# Mutating a nanobody against a DUF7446 family protein

The target was a DUF7446 family protein from Pasteurellaceae, possibly a single domain of it.

Target sequence: MKEIKLGVSPLTNQIYAGHLEKNGLYWKEKQDVTLMALYCVAQHCIERNEPVILLEHNKPKYEITVRVIND

Starting nanobody, numbered sequentially along the chain: QVQLQESGGGLVQAGGSLRLSCAASGTDLSDALAGWYRQAPGKERELVAGINSEGGTDYADSVKGRFTISRDNAKNTVYLQMNSLKPEDTAVYYCAVALPGGLLDPDDVHYWGQGTQVTVSS

The predicted pose of the binder on its target:
């Protein structure tokens, strides 16, 4: 069973989802999921009702907060 | 500041060999994907060889059996051994590095070398 890979292109800033070739070097197949992923993150953060803190090497690196735009 | 310095290019007779080196500074290659691209005049850039952090490799069909990619993490360097060179191998060769989260697809590469010319005369 092959794992789904998510990645952000450093050139285009698009979020891709898909599968890699067997050595993990490049995409075998991919789909641009930028908006889909952003919507999922927004819903996740709203349901969580707390900031999401992302770690790198066991240290806080990023904070994600989302608010609903009303009106 | 990340820099990739290629070396080892030059002019060689058909059937000869060259060894390209790509020495990295400003980043650790141990967890990175590394590869070599080449671009001949009037042609699109193509992936020649890639190597993952565990030593797994892949090659373009046109170079299989003739080229070998390797890495020396202690020297933070990636190599391309090119044997049985043909005039068709004439190109500028670029080192490509993708840190964790990136890939060797051109749009997913984090760092590119400046390129080294390989010219194979008949």
């Amino acid at each position: 069973m092959k794992e789904i890979k998510l990645g952000v292109s450093p050139l285009t800033n698009q979020i891709y989802a898909g599968h890699l070739e067997k050595n993990g070097l490049y995409w075998k197949e991919k789909q641009d999921v930028t908006l889909m992923a952003l919507y999922c993150v927004a819903q996740h953060c709203i349901e969580r009702n707390e900031p999401v803190i992302l770690l790198e090497h066991n240290k806080p690196k990023y904070e994600i907060t989302v608010r609903v735009i009303n009106d | 500041q990340v820099q990739l310095q290629e070396s080892g290019g030059g002019l060689v007779q058909a059937g000869g060999s060259l060894r390209l080196s790509c020495a990295a500074s400003g980043t650790d290659l141990s967890d990175a994907l590394a590869g070599w691209y080449r671009q001949a005049p009037g042609k699109e850039r193509e992936l020649v060889a890639g190597i993952n952090s565990e030593g797994g490799t892949d090659y373009a069909d046109s170079v299989k059996g003739r080229f070998t990619i390797s890495r020396d993490n202690a020297k933070n360097t990636v190599y391309l051994q090119m044997n049985s060179l043909k005039p068709e191998d004439t190109a500028v060769y670029y080192c490509a590095v993708a840190l964790p989260g990136g890939l060797l697809d051109p749009d997913d590469v984090h760092y590119w070398g400046q390129g080294t010319q390989v010219t194979v005369s008949s």

All structures and outcomes here were computed rather than measured, and real binding may differ.

## Design 1

D108→F + V109→I was expected to improve binding. In the binder's CDR3, D108 had hydrogen-bonded to target W27, whereas phenylalanine lay against target V8, S9, Y16, W27 and K30. This partly aromatic patch probably suited a ring better than a carboxylate. Position 109 only grazed target P10 either way, although its contribution was not isolated. This design became the baseline.

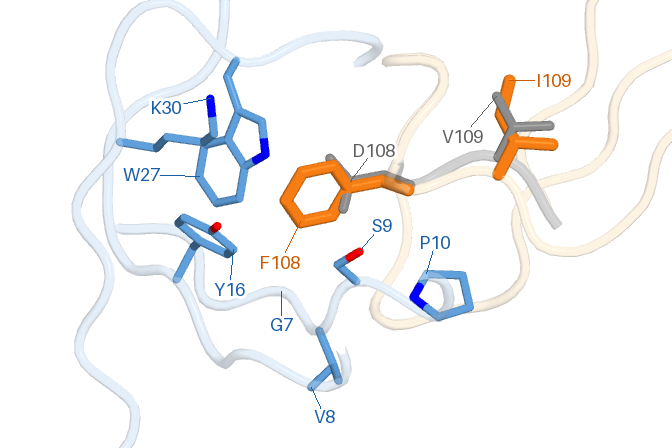
D108→F + V109→I near target V8, Y16, W27 and K30, with old side chains gray, new ones orange and target residues blue. Each close-up shows one of several predicted models, with close polar atoms joined by dashes; some don't hold up in repeat predictions, and the text doesn't count them.

## Design 2

L104→G + D105→L was predicted to weaken binding greatly. Binder L104 had paired backbones with target L25 and rested on L25 and Y26, while binder D105 lay against target Y26 and W27 and hydrogen-bonded to the W27 backbone. No reliable binding mode emerged, perhaps because both supports were disturbed.

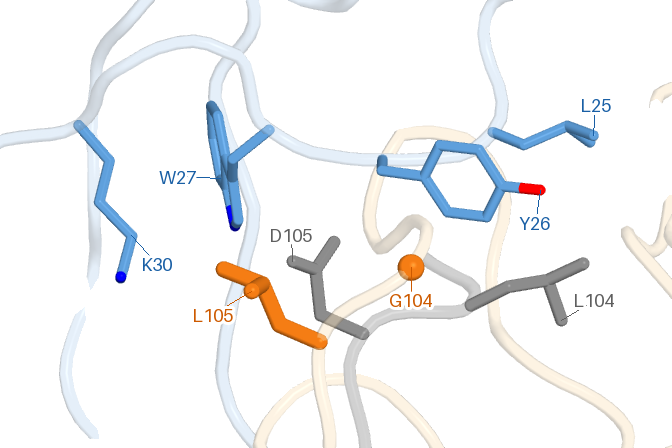
L104→G + D105→L overlaid on the baseline pose, beside target L25, Y26 and W27.

## Design 3

Against the baseline, L33→I + D107→L was computed to be negative for binding. Binder position 33, in CDR1, still touched target L25. Position 107 kept its backbone hydrogen bond to target S9 and its contact with L11. The contacts did not explain the decline.

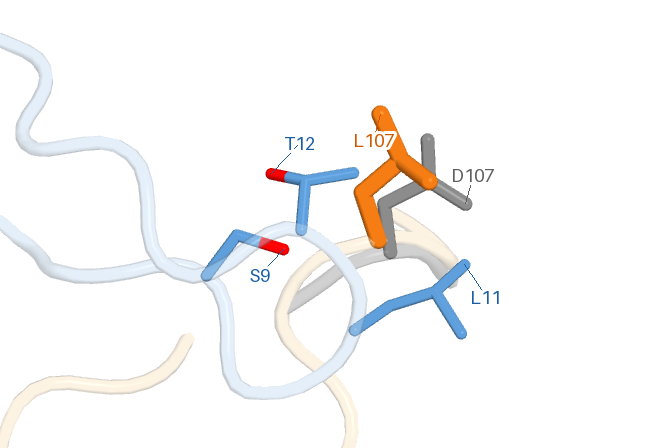
D107→L near target S9, L11 and T12.

## Design 4

With G102→I + L103→G, the binder's predicted hold was about unchanged. Binder L103 had nestled against target L20, L25, Y26 and W27, and glycine gave up most of that packing. Position 102, previously without a steady partner, gained packing and a backbone hydrogen bond with target W27, and binder D107 formed a salt bridge with target K30. Gains may have offset losses. The baseline was retained.

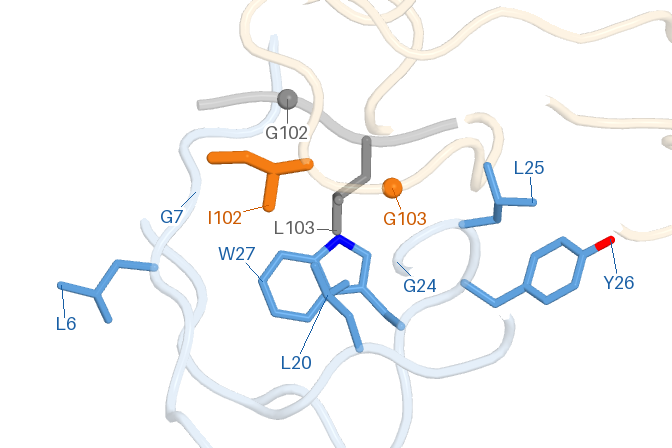
G102→I + L103→G near target L20, L25, Y26 and W27.

## Design 5

L33→R + N52→V was expected to weaken binding. Arginine traded the binder's contact with target L25 for a hydrogen bond to the G24 backbone, and brought positive charge near target K5. In CDR2, valine touched target L25 but lost asparagine's hydrogen bond to the N23 backbone. Repulsion or the lost bond could have been responsible.

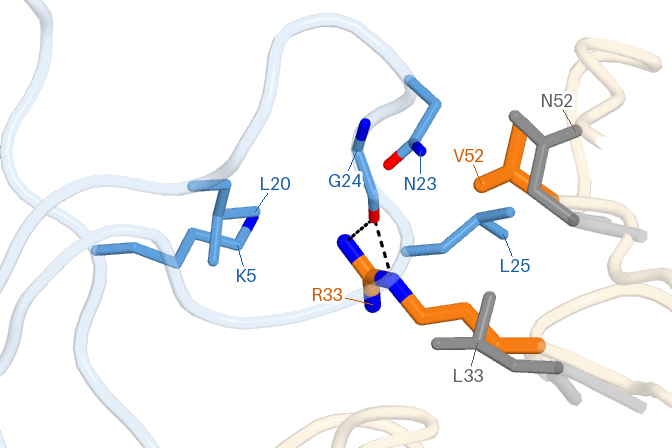
L33→R + N52→V near target K5, N23, G24 and L25.

## Design 6

The prediction for L104→R + D105→R was much weaker binding, with no dependable docking. The mutations put adjacent positive charges where the binder had fitted against target L25, Y26 and W27. Long, charged side chains may have been a poor match for this largely nonpolar strand.

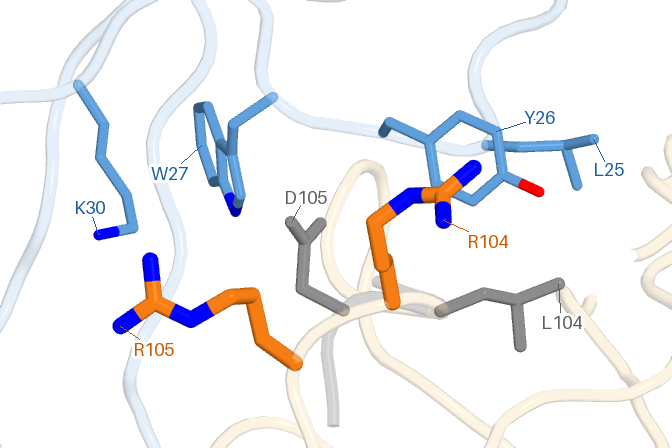
L104→R + D105→R beside target L25, Y26, W27 and K30.

## Design 7

D105→W + D107→N was computed to be strongly negative for binding, and the complex could not be modelled with confidence. Tryptophan could not replicate binder D105's side-chain polarity beside target W27, while asparagine removed a charge next to target S9 and L11. Either change might have mattered.

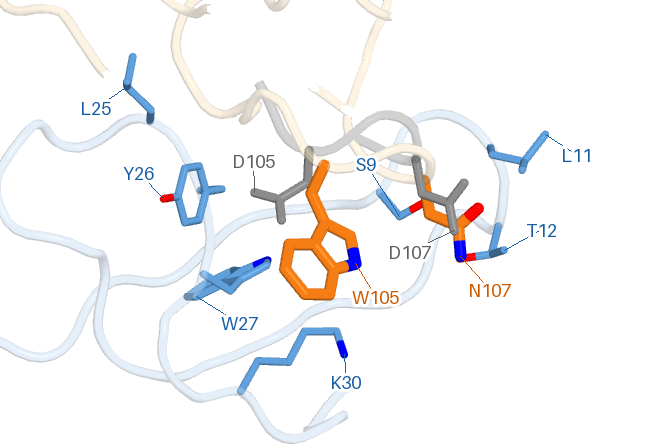
D105→W + D107→N near target S9, L11, Y26 and W27.

## Design 8

G50→T + N52→T left the predicted hold far looser, with no clear placement of the binder. Its G50 had just brushed target L25, and its N52 had bonded to the target N23 backbone. Threonine may have been too bulky at 50 or too short at 52.

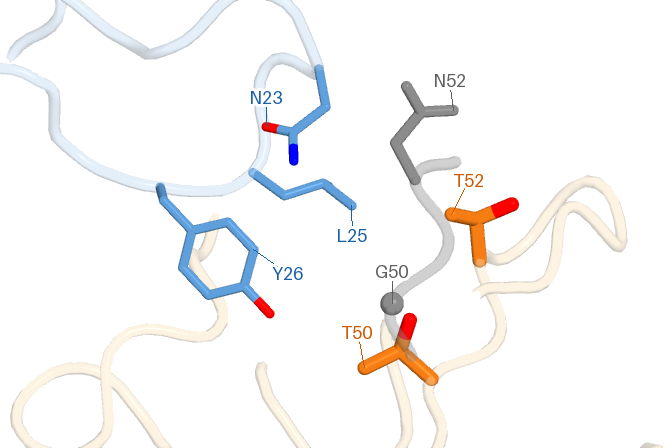
G50→T + N52→T near target N23, L25 and Y26.

## Design 9

D107→S + H110→F was expected to weaken binding. Both binder positions kept their contacts, 107 with target S9 and L11, and 110 with P10. However, CDR3 rearranged: G101 and G102 made new backbone bonds along target G24, L25 and W27, while L104 lost its bond to L25 and L103 left L20 and W27. The new pairing apparently did not compensate.

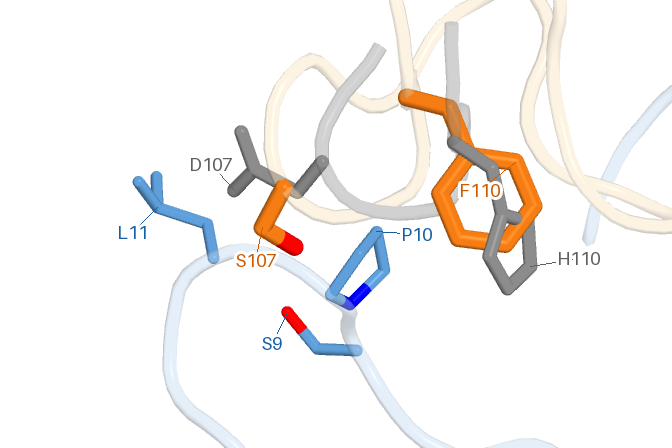
D107→S + H110→F beside target S9, P10 and L11.

## Design 10

D105→W + F108→L was predicted to weaken binding severely, and yielded no trustworthy complex. Leucine removed the binder's ring from the patch around target Y16 and W27. Tryptophan at 105 had also featured in design 7, so the loss could not be assigned to position 108.

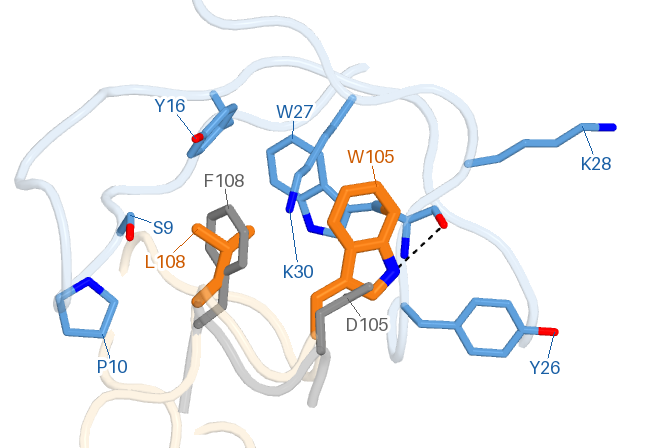
D105→W + F108→L near target Y16, Y26, W27 and K30.

## Design 11

Relative to the baseline, G102→D + H110→L was computed to be very unfavorable, leaving the binding mode unresolved. Binder G102 had lacked a steady contact, and H110 had rested on target P10. Since isoleucine at 102 had reached target W27, a charge there may have faced nonpolar surroundings, though losing histidine could also have counted.

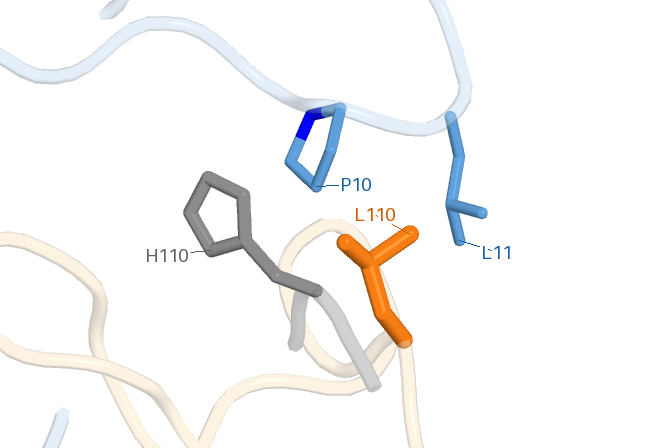
H110→L beside target P10 and L11.

## Design 12

L104→I + I109→M loosened the predicted hold sharply, and no convincing orientation was found. Binder position 109 had scarcely met target P10, making 104 the likelier cause. Isoleucine branches closer to the backbone than leucine, which may have spoiled the fit against target L25 and Y26.

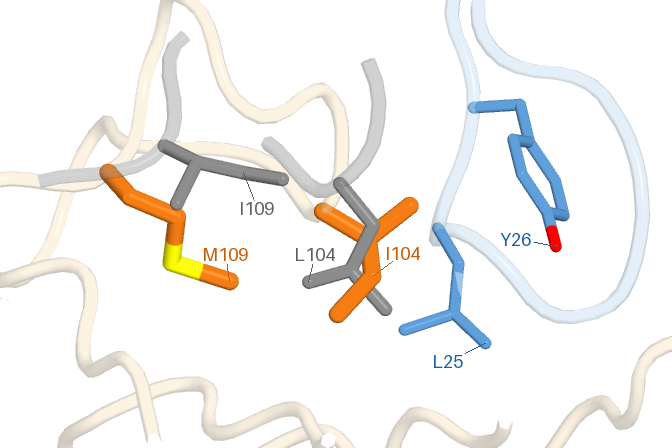
L104→I + I109→M, with target L25 and Y26.

## Design 13

D58→I + G102→K was expected to weaken binding greatly, and the binder's position became uncertain. Isoleucine could not supply the hydrogen bond from CDR2's D58 to target Y26, and lysine again placed a charge at binder position 102. The two effects could not be separated.

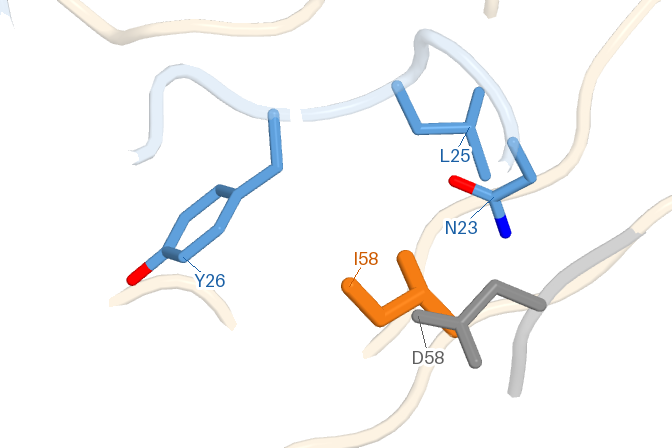
D58→I near target N23, L25 and Y26.

## Design 14

G101→F + L103→A was predicted to strengthen binding. Binder position 101 kept its backbone pairing with target V8, but the ring gained no steady packing partner. Alanine at 103 retained only target W27 from leucine's contacts, and binder D58 now touched target K22. The contacts offered no clear explanation, although replacing a flexible glycine may have steadied CDR3. This design became the baseline.

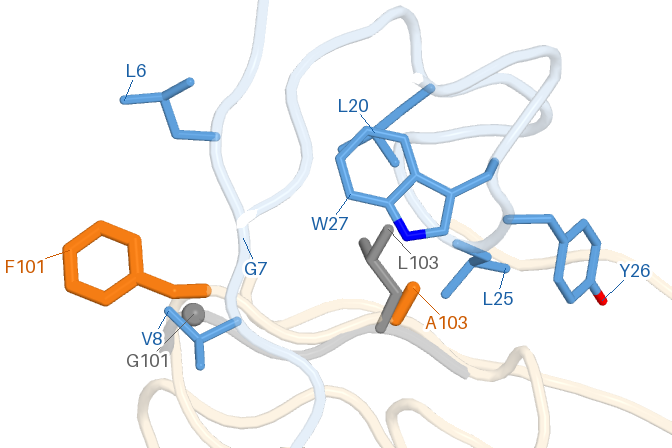
G101→F + L103→A near target V8, L20, L25 and W27.

## Design 15

Against this baseline, D31→Y + L33→V was computed to be strongly negative for binding. In CDR1, tyrosine exchanged a hydrogen bond to target H57 for packing on E56, and the shorter valine hardly reached target L25. Binder D58 also lost target Y26, and binder L104 stopped packing on L25, suggesting that the disturbance had spread beyond CDR1.

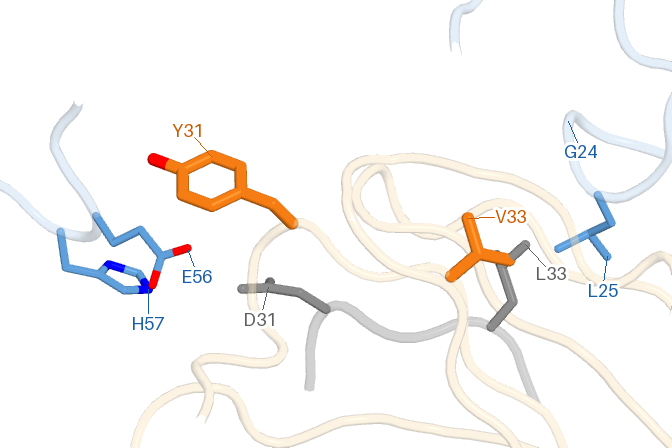
D31→Y + L33→V near target L25, E56 and H57.

## Design 16

G50→F + D107→Y gave a far looser predicted hold and no credible docked structure. Binder G50 had sat at the edge of target L25 and Y26, and D107 against S9 and L11. As in design 8, a side chain at 50 may have crowded the interface, but the tyrosine could equally have interfered.

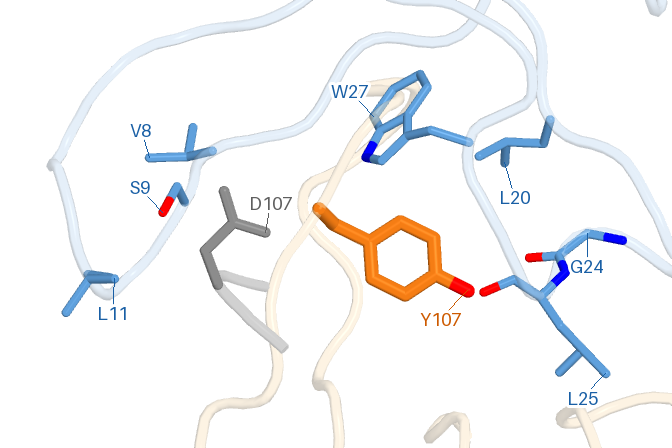
D107→Y overlaid on the baseline pose, near target V8, S9 and L11.

## Design 17

D107→G + F108→D was expected to weaken binding greatly. Binder G107 kept the backbone bond to target S9 but lost L11. Aspartate at 108 regained its hydrogen bond to target W27 and formed a salt bridge with K30, but these apparently could not replace the lost packing.

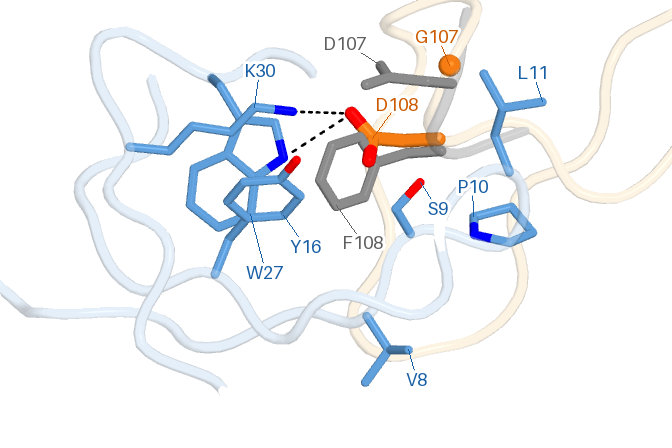
D107→G + F108→D near target S9, L11, Y16, W27 and K30.

## Design 18

F108→D + H110→D was predicted to make binding much weaker. Binder D108 again swapped broad packing for polar bonds to target W27 and K30, while D110 almost lost touch with target P10. Losing the phenylalanine, the change shared with design 17, was the likeliest common cause.

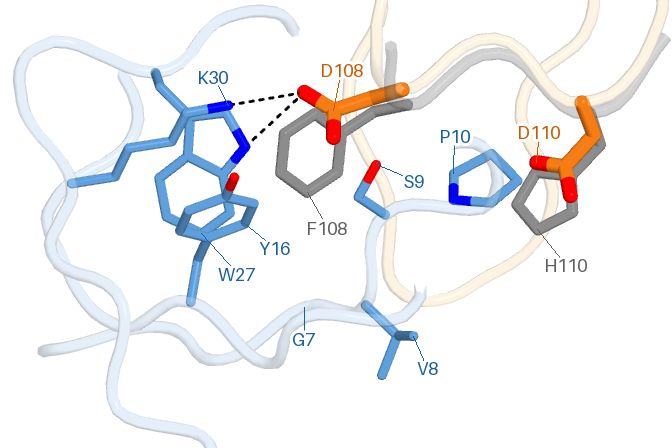
F108→D + H110→D near target P10, Y16, W27 and K30.

## The final design and the target's preferences

Design 14 was the best overall, carrying G101→F + L103→A + D108→F + V109→I. Its predicted binding was far better than that of the starting nanobody, with moderate confidence in the modelled interface.

Final sequence: QVQLQESGGGLVQAGGSLRLSCAASGTDLSDALAGWYRQAPGKERELVAGINSEGGTDYADSVKGRFTISRDNAKNTVYLQMNSLKPEDTAVYYCAVALPFGALDPDFIHYWGQGTQVTVSS

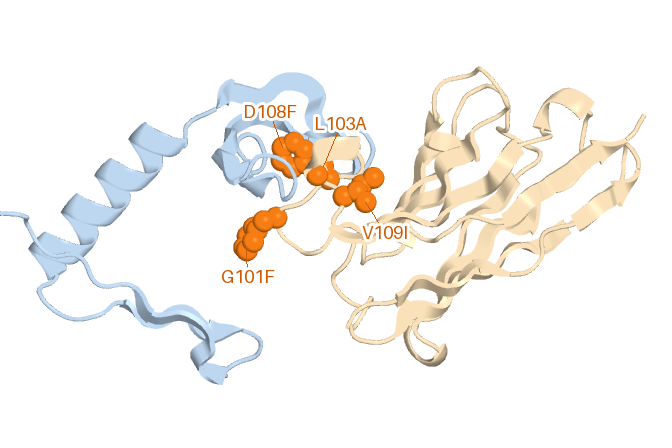
The final complex, with the target pale blue, the binder pale orange and side chains that differ from the start as orange spheres.

The predictions favored a CDR3 that paired backbones with target V8 and L25, through binder positions 101 and 104, and covered target W27. The best-supported side-chain preference was phenylalanine at binder 108, against target V8, Y16, W27 and K30. Binder L104 and D105, on target L25 to W27, appeared worth keeping, since every design altering either lost its predicted binding mode. No design replacing binder D107 or H110, beside target S9 to L11, matched its baseline. Binder 103 could be small, at least alongside a large hydrophobic residue at 101 or 102.

Outside CDR3, the predictions favored leucine at binder 33 against target L25, glycine at 50, and hydrogen-bonding side chains at 31, 52 and 58 for target H57, N23 and Y26. They disfavored charge at binder 102, aspartate at 108, and positive charge near target K5. Because mutations were always made in pairs, each of these preferences remained an inference.